# Editing a minibinder against a Pyrococcus YkgJ family protein

The target is a YkgJ family cysteine cluster protein from Pyrococcus.

Target sequence: MERLLAKINLKTGELDVIDEDFRFKCIDNCGKCCIENDVPLRDEDIERIKELGYDEDYFVDFTKMVYRGSNFLGYTIKKRPFDDACVFLDPETKMCRIYENRPLACRIYPFKLVKHGDELEIYVRDVDCPGINHPEGVPV

Starting binder sequence: NEAEEEFLRRILIPDEFERFYREASERFRKITGKTAEDLTEEEERLLFALFIRLVVRDFAKFIEQ

Predicted structure:
Amino acid sequence: MERLLAKINLKTGELDVIDEDFRFKCIDNCGKCCIENDVPLRDEDIERIKELGYDEDYFVDFTKMVYRGSNFLGYTIKKRPFDDACVFLDPETKMCRIYENRPLACRIYPFKLVKHGDELEIYVRDVDCPGINHPEGVPV
Amino acid sequence: NEAEEEFLRRILIPDEFERFYREASERFRKITGKTAEDLTEEEERLLFALFIRLVVRDFAKFIEQ
């Protein structure tokens, strides 16, 4: 079950931290999300990655779309046929080659953002990510 | 505060953070007549609210209802 971590009031800017003990740190040599996730790419994500020197044909799978309900999120980042990992995951180091320029979906993962009226809720998903509750991590 | 900023910098790349901050500061100035210097706690919260509302607007497809 996903767990509520914090709420932000969009009118007042007040932060209500629900899980004060939660910590997160992305583990450099993990790579699990790069194998497990179908990552939608926004137009802005595509343009940013192209500015790094990559051709769209290298990293965009135009045959696979991601939706949330009826909401189109984007085309999927390509995975390699031989290991089913994102083309940007270095197979030896398990590091993302474009970490500082990752698509928005990757930057939000493993979190879930939910808007209820004037409140923005921040959840952590119930997924196998070793960064969740990492003792050296940052709080929300 | 620093914890809020550190979490947001995970989600926002630097040019996004700077763009949202600049636009929020401009809206803050129109509302209050002040630049974002020497702010009270309430004024810091307003600036943060303006900032977060811009993030929610621009990332709306990735924010669930």
């Amino acid at each position: 079950m996903e767990r509520l971590l914090a709420k932000i009031n969009l009118k007042t800017g007040e932060l209500d931290v629900i899980d004060e003990d939660f910590r997160f740190k992305c583990i450099d040599n993990c790579g699990k999300c790069c194998i497990e996730n179908d990552v939608p790419l926004r137009d802005e994500d595509i343009e940013r990655i192209k500015e790094l020197g990559y051709d769209e044909d290298y990293f965009v799978d135009f045959t696979k779309m991601v939706y949330r309900g009826s909401n189109f999120l984007g085309y999927t980042i390509k995975k390699r046929p031989f290991d089913d990992a994102c083309v940007f995951l270095d197979p030896e180091t398990k590091m993302c080659r474009i970490y500082e320029n990752r698509p928005l979906a990757c930057r939000i993962y493993p979190f879930k953002l939910v808007k209820h009226g004037d409140e923005l809720e921040i959840y952590v998903r119930d997924v196998d990510c070793p960064g969740i509750n990492h003792p050296e991590g940052v709080p929300v | 505060n620093e914890a809020e900023e550190e979490f947001l910098r995970r989600i926002l790349i630097p040019d996004e953070f700077e763009r949202f901050y600049r636009e929020a500061s401009e809206r803050f100035r129109k509302i209050t007549g002040k630049t974002a210097e020497d702010l009270t706690e309430e004024e810091e919260r307003l600036l943060f609210a303006l900032f977060i509302r811009l993030v929610v607007r621009d990332f709306a497809k990735f924010i669930e209802q």

All structures and binding outcomes here are computed predictions, with no experiment behind them.

## The first helix and the C-terminal region

The binder's Arg10, in its first helix, rests against target Phe24, hydrogen-bonds to the backbone of Arg107 and Tyr109, and lies near the like-charged Arg102. Would you keep the R10E variant or drop it?

Drop it; predicted binding suffers. Glu10 only grazes the target's Cys26, Arg102, Arg107 and Val138. The lost packing and hydrogen bonds probably outweigh any relief from charge repulsion.

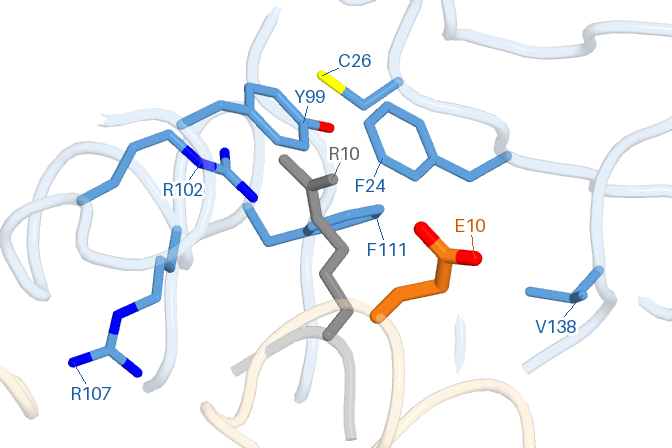
R10E is shown near target Phe24, Arg102 and Arg107, with the old side chain gray, the new one orange and target residues blue. Throughout, dashed lines are the polar contacts of just the one model drawn; the discussion ignores those that don't recur across predictions.

Val56, in the binder's third helix, touches target Lys115 and Leu120, while Phe62 in its tail meets target Pro40, Arg42, Leu104 and Ala105. What's the verdict on V56I+F62L?

Unfavourable, with weaker predicted binding, so the starting design stays. Ile56 adds target Leu10, and Leu62 gains Ile108 but loses Pro40 and Arg42. Leucine may be too small to span the ring's patch, though this step does not separate the edits.

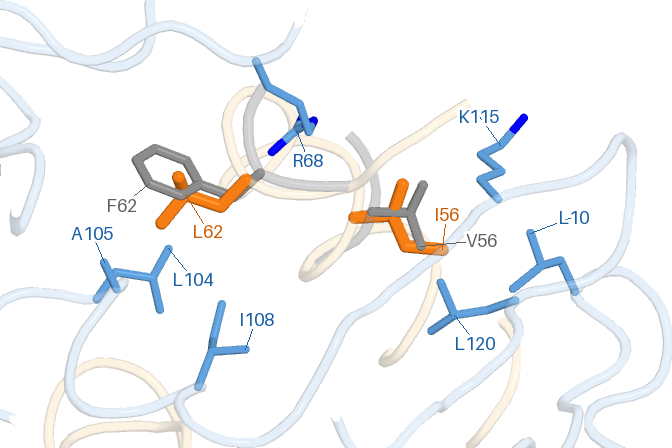
V56I+F62L is shown with target Leu10, Leu104, Ala105, Ile108, Lys115 and Leu120.

## Around the target's arginine patch

Glu16, in the binder's second helix, forms salt bridges with target Arg42, Arg48 and Arg107. Its third-helix Arg45 lies against target Gly13 and Glu14, hydrogen-bonding to the glycine's backbone. Will the target be bound less tightly after E16R+R45Q?

Yes, far less tightly in the prediction, and the pair is discarded. The binder cannot be placed reliably, so its new contacts are unknown. Repulsion between Arg16 and the target's arginines is a likely cause, but losing Arg45 may contribute.

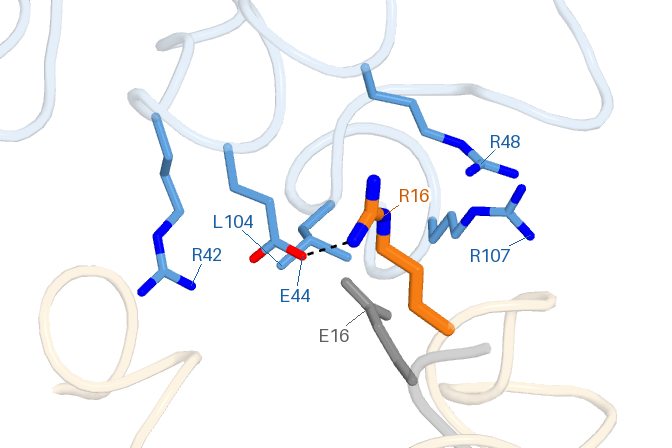
E16R is shown with target Arg42, Glu44, Arg48 and Arg107.

The binder's Glu6, in the first helix, touches target Val138, and Ile13, in the following loop, leans on target Arg48 and Arg107. Does E6R+I13L weaken or strengthen the association with the target?

It is predicted to strengthen it, and both edits enter the best design so far. Leu13 keeps the same partners, while Arg6 adds target Pro139 and a hydrogen bond to the backbone of Val140. Nearby, binder Phe7 trades target Val140 for Leu113, and binder Arg10 gains Phe111 but loses its bond to Tyr109. A closer fit to the target's C-terminus may explain the gain, although neither edit is tested alone.

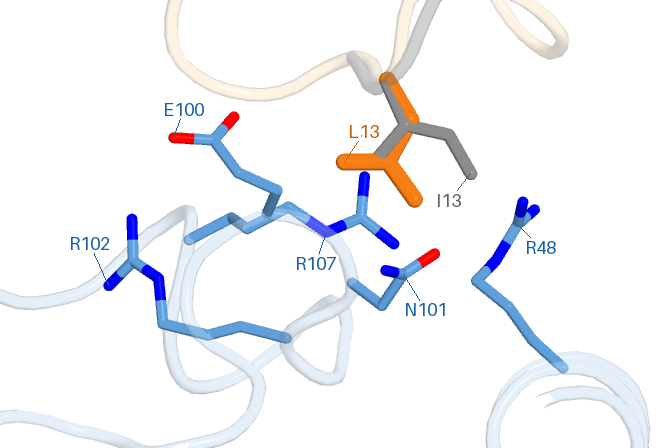
I13L is shown with target Arg48, Asn101 and Arg107.

Binder Arg10 now sits against target Phe24 and Phe111, and Lys61 in the binder's tail hydrogen-bonds through its backbone to target Arg68. Is R10L+K61E predicted to be the better binder here?

No, it is predicted to be comparable and is not kept. Leu10 touches target Phe24 and Val138, and Glu61 retains the backbone bond, while binder Arg6 loses its new contacts. Leucine's nonpolar surface may stand in for the hydrocarbon part of arginine.

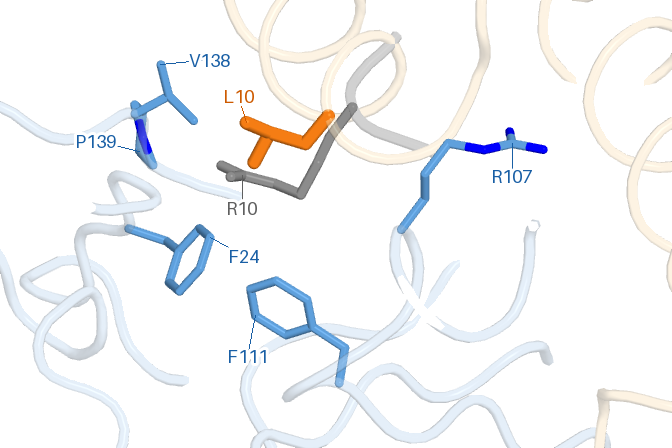
R10L is shown with target Phe24, Phe111 and Val138.

Binder Leu13 rests on target Arg48 and Arg107, while binder Glu16 pairs with those arginines and Arg42, close to the target's acidic Glu44. How would you describe the impact of L13R+E16S on binding?

Strongly negative by prediction, so neither edit stays. Ser16 finds no lasting partner. Arg13 hydrogen-bonds to target Asn101 but brings positive charge beside Arg48 and Arg107, and binder Ile11 loses its backbone bond to Arg107. Together the edits probably turn attraction into repulsion at this patch.

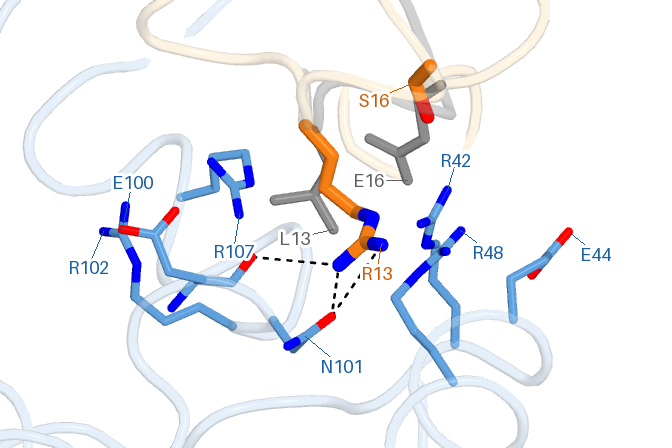
L13R+E16S is shown with target Arg42, Arg48, Asn101 and Arg107.

## Along the target's strands

Glu64, in the binder's tail, touches target Arg68, forms a salt bridge with Lys112, and pairs backbone to backbone with Leu113 and Lys115. Would you keep the E64Y variant or drop it?

Either way; predicted binding hardly shifts, and Glu64 stays. Tyr64 preserves the backbone pairing, touches target Val114 and hydrogen-bonds to Arg125. These contacts may make up for the salt bridge, or the bridge may simply matter little.

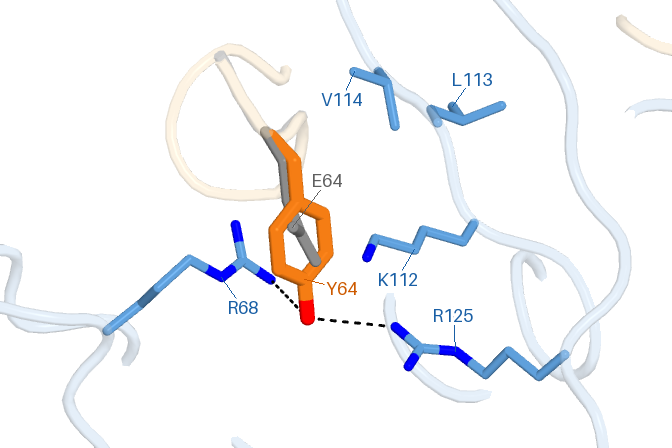
E64Y is shown with target Arg68, Lys112, Val114 and Arg125.

Phe7, in the binder's first helix, nestles among target Phe111, Leu113 and Ile122, while binder Glu64 lies against target Arg68 and Lys112. What's the verdict on F7Y+E64A?

Unfavourable: modelled binding weakens, and the pair is dropped. Tyr7 retains only target Ile122. Ala64 keeps the backbone pairing and touches Val114, but no longer reaches Arg68 or Lys112. A hydroxyl may fit poorly in the nonpolar site, alanine may offer too little surface, or both.

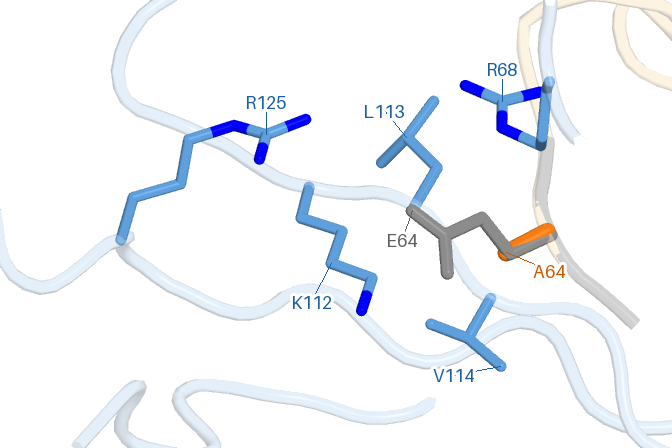
E64A is shown with target Arg68, Lys112, Leu113 and Val114.

Glu4, near the start of the binder's first helix, touches target Leu15. Will the target be bound less tightly after E4R?

No, more tightly in the prediction, so E4R joins the best design so far. Arg4 only brushes target Gly13 and Leu15, and direct contacts do not explain the gain. One possibility is longer-range attraction to acidic target residues such as Glu14.

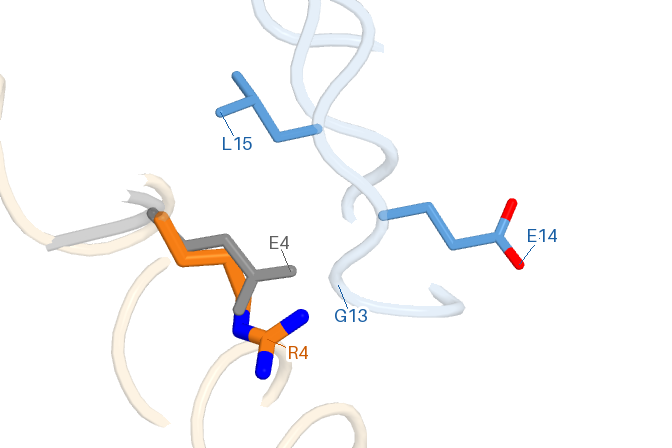
E4R is shown with target Gly13, Glu14 and Leu15.

Binder Arg10 touches target Phe24 and Phe111 and again hydrogen-bonds to the backbone of Tyr109. In the binder's third helix, Ile52 meets target Ile8, Leu10 and Leu120. Does R10L+I52S weaken or strengthen the association?

It is predicted to do neither and is set aside. The new leucine keeps both aromatic partners, again suggesting that packing matters at position 10. Ser52 only skims target Ile8 and Leu10, but binder Val56 now reaches that target leucine, which may soften the loss.

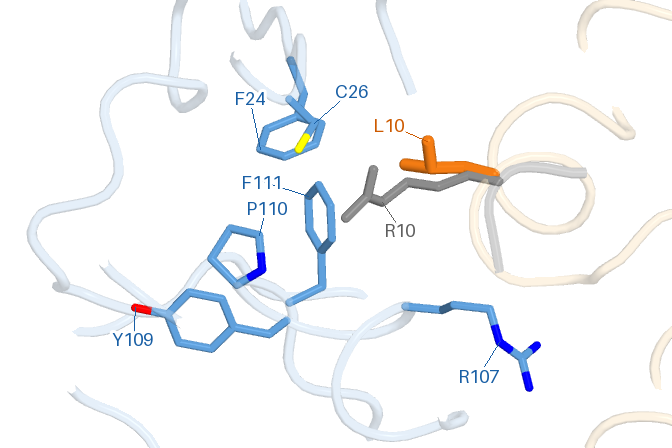
R10L is shown with target Phe24, Tyr109 and Phe111.

## The binder's tail

Binder Lys61 meets target Arg68 through a hydrogen bond from its own backbone. Is the K61G variant predicted to be the better binder here?

No, it is predicted to be comparable, and Lys61 stays. Gly61 makes the same bond, and binder Phe62 adds target Ile108. Since glutamate also preserves that bond, the side chain here seems to matter little.

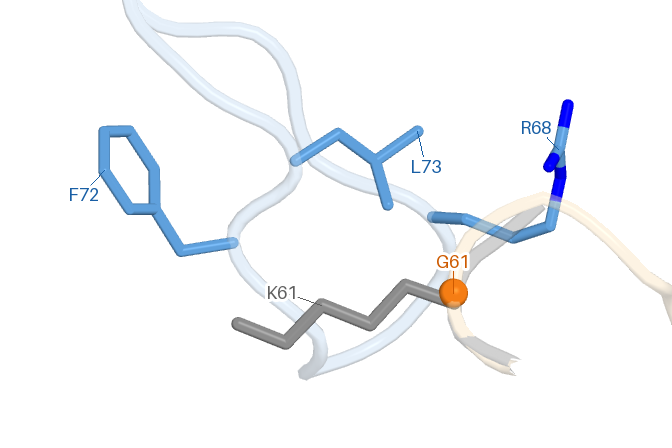
K61G is shown with target Arg68, Phe72 and Leu73.

Binder Ile63 lies against target Leu113, Val114, Lys115 and Leu120, and its backbone hydrogen-bonds to Arg68. How would you describe the impact of I63V on binding?

Negligible, by prediction, so the edit is not kept. Val63 loses target Leu120 and Arg68 but still covers Leu113 through Lys115, and binder Glu64 gains a salt bridge with target Arg125. The smaller branched side chain apparently preserves enough packing.

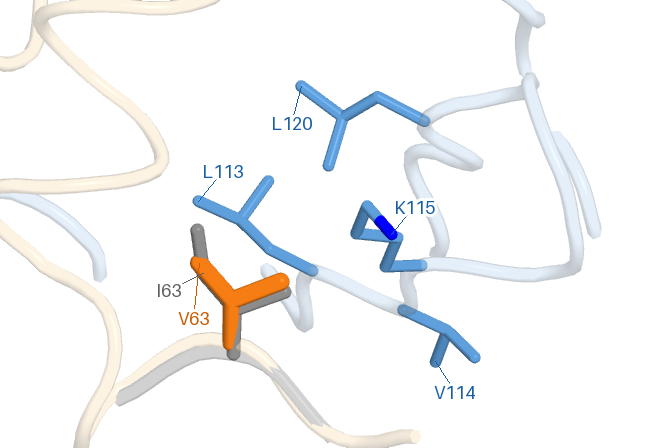
I63V is shown with target Leu113, Val114, Lys115 and Leu120.

Arg29, in the binder's second helix, has no regular partner on the target, whereas binder Ile63 covers target Leu113 through Lys115 and Leu120. Would you keep the R29K+I63V variant or drop it?

Either way; computed binding stays about level, and the design is left as it is. Lys29 is also unengaged, and Val63 again gives up target Leu120. A swap that preserves charge away from the interface would be expected to add little.

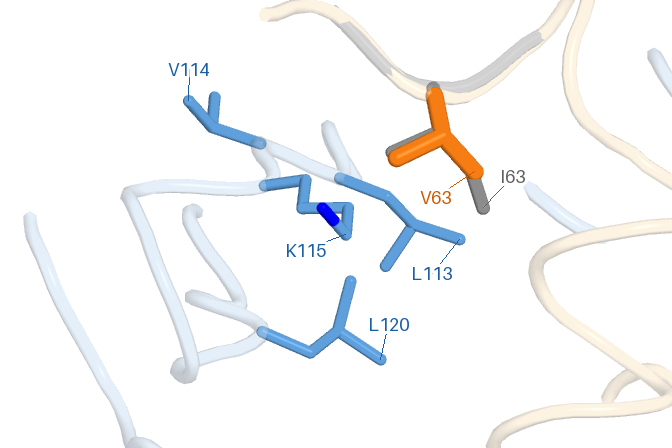
I63V is shown beside target Leu113 through Lys115 and Leu120.

Binder Lys61 and Ile63 both hydrogen-bond through their backbones to target Arg68, and Ile63 lines the target strand around Val114. What's the verdict on K61G+I63V?

Neutral: predicted binding is essentially unchanged, and the pair is not adopted. Gly61 keeps its bond, while Val63 loses its own but stays on the strand. Binder Asp58 gains a salt bridge with target Arg42, and binder Phe59 reaches target Ile108 and Leu113. These additions may merely offset the losses.

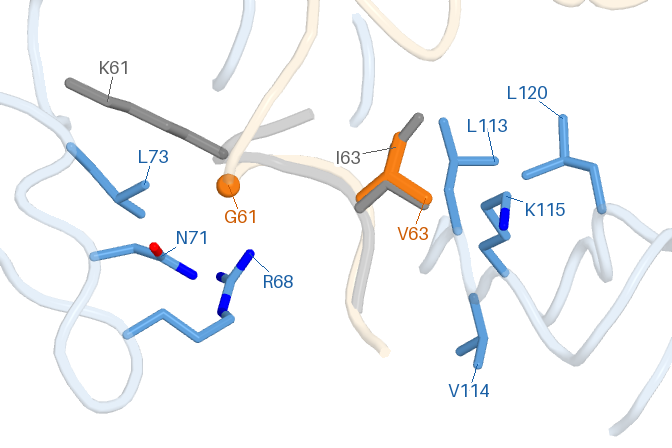
K61G+I63V is shown with target Arg68, Leu113, Val114 and Lys115.

## The second helix and the tip of the tail

Glu26, in the binder's second helix, makes no persistent contact with the target. Will the target be bound less tightly after E26R?

No, about equally tightly in the prediction, so Glu26 stays. Arg26 finds no partner either, and is probably too distant for the charge reversal to matter.

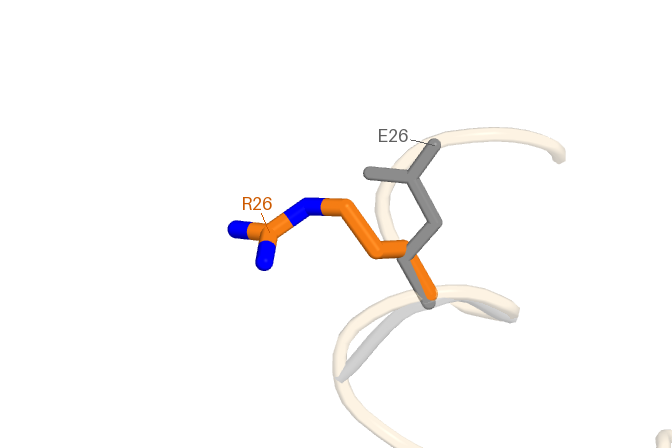
E26R is shown with no target residue close enough to draw.

Gln65, at the binder's C-terminus, only grazes target Lys115. Does Q65E weaken or strengthen the association?

It is predicted to do neither and is not carried forward. Glu65 could in principle pair with that lysine, but the contact remains marginal, perhaps because a chain end moves freely.

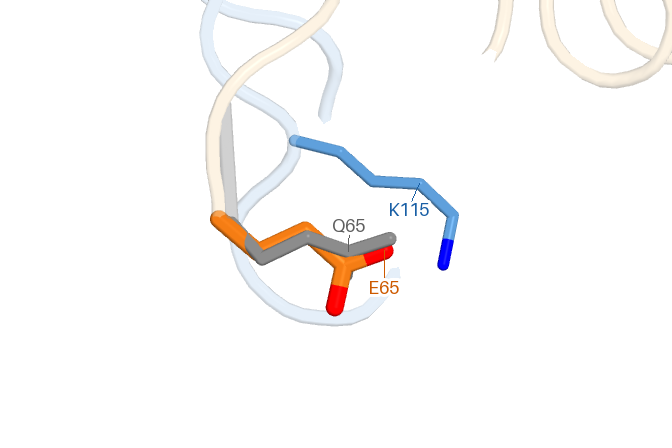
Q65E is shown with target Lys115.

Phe20, in the binder's second helix, does not consistently touch the target. Is the F20L variant predicted to be the better binder here?

No, it is predicted to be comparable, and Phe20 remains. Leu20 also stays off the target, although binder Val56 picks up target Leu10. Exchanging nonpolar residues here probably disturbs the binding face very little.

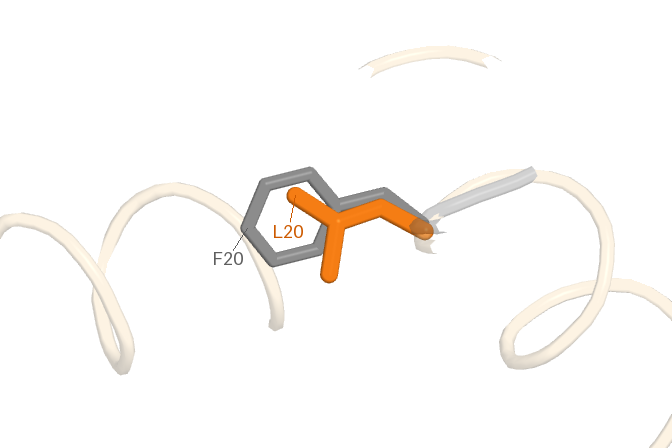
F20L is shown with no target residue within drawing range.

Binder Glu64 touches target Arg68 and Val114, forms a salt bridge with Lys112, and pairs with the backbone of Leu113 and Lys115. How would you describe the impact of E64R on binding?

Negligible, by prediction, and Glu64 is retained. Arg64 sits near the like charges of target Arg68, Lys112 and Arg125, and binder Ile63 loses its bond to Arg68. Yet the backbone pairing and the packing against Arg68 and Lys112 survive, suggesting that they count for more than charge here.

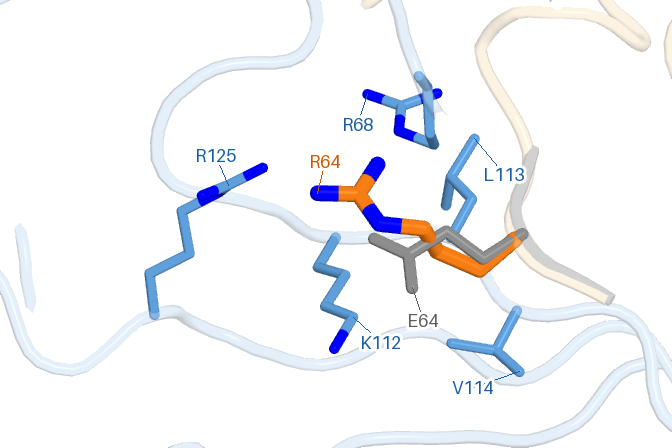
E64R is shown with target Arg68, Lys112 and Arg125.

## The interface as a whole

The best design overall carries E4R+E6R+I13L. It is predicted to bind better than the starting design, and its interface is modelled with confidence.

Final binder sequence: NEARERFLRRILLPDEFERFYREASERFRKITGKTAEDLTEEEERLLFALFIRLVVRDFAKFIEQ

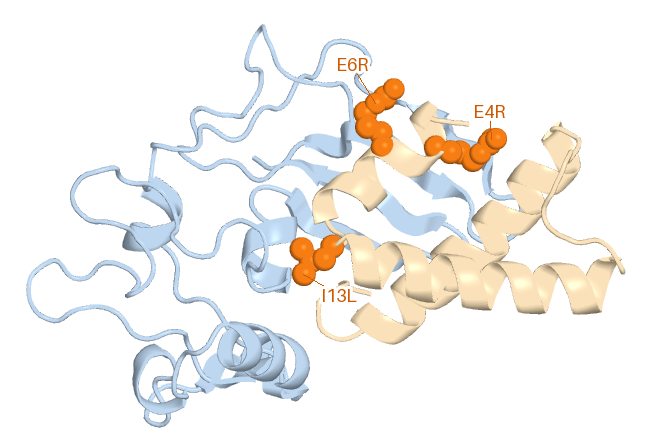
The whole final complex is shown with the target pale blue, the binder pale orange and the side chains changed by E4R+E6R+I13L as orange spheres.

What does this target want from a binder?

The predictions favour acidic side chains facing the target's Arg42, Arg48 and Arg107. Binder Glu16 bridges this patch, helped by Asp15, with a nonpolar leucine at position 13. Both steps with large losses remove Glu16 and put an arginine at the patch, so that combination is the clearest thing to avoid, although neither step isolates one edit.

In the binder's first helix, they favour Arg4, the only edit that helps when tested alone, and Arg6 in company with Leu13. Phe7 suits the nonpolar site formed by target Phe111, Leu113 and Ile122. Position 10 appears to need a side chain that can lie against target Phe24: arginine does, leucine is tolerated in paired edits, and glutamate fares worse.

The binder's third helix brings nonpolar Phe48, Ile52 and Val56 to the target's strands, though serine at 52 is tolerated alongside R10L. In the tail, the predictions favour keeping Phe62, a branched nonpolar residue at 63, and backbone pairing at 64, where glutamate, tyrosine and arginine all serve. They disfavour V56I+F62L and F7Y+E64A, each of which costs an aromatic site some of its contacts. The edits tried at binder positions 20, 26, 29, 61 and 65 make little predicted difference.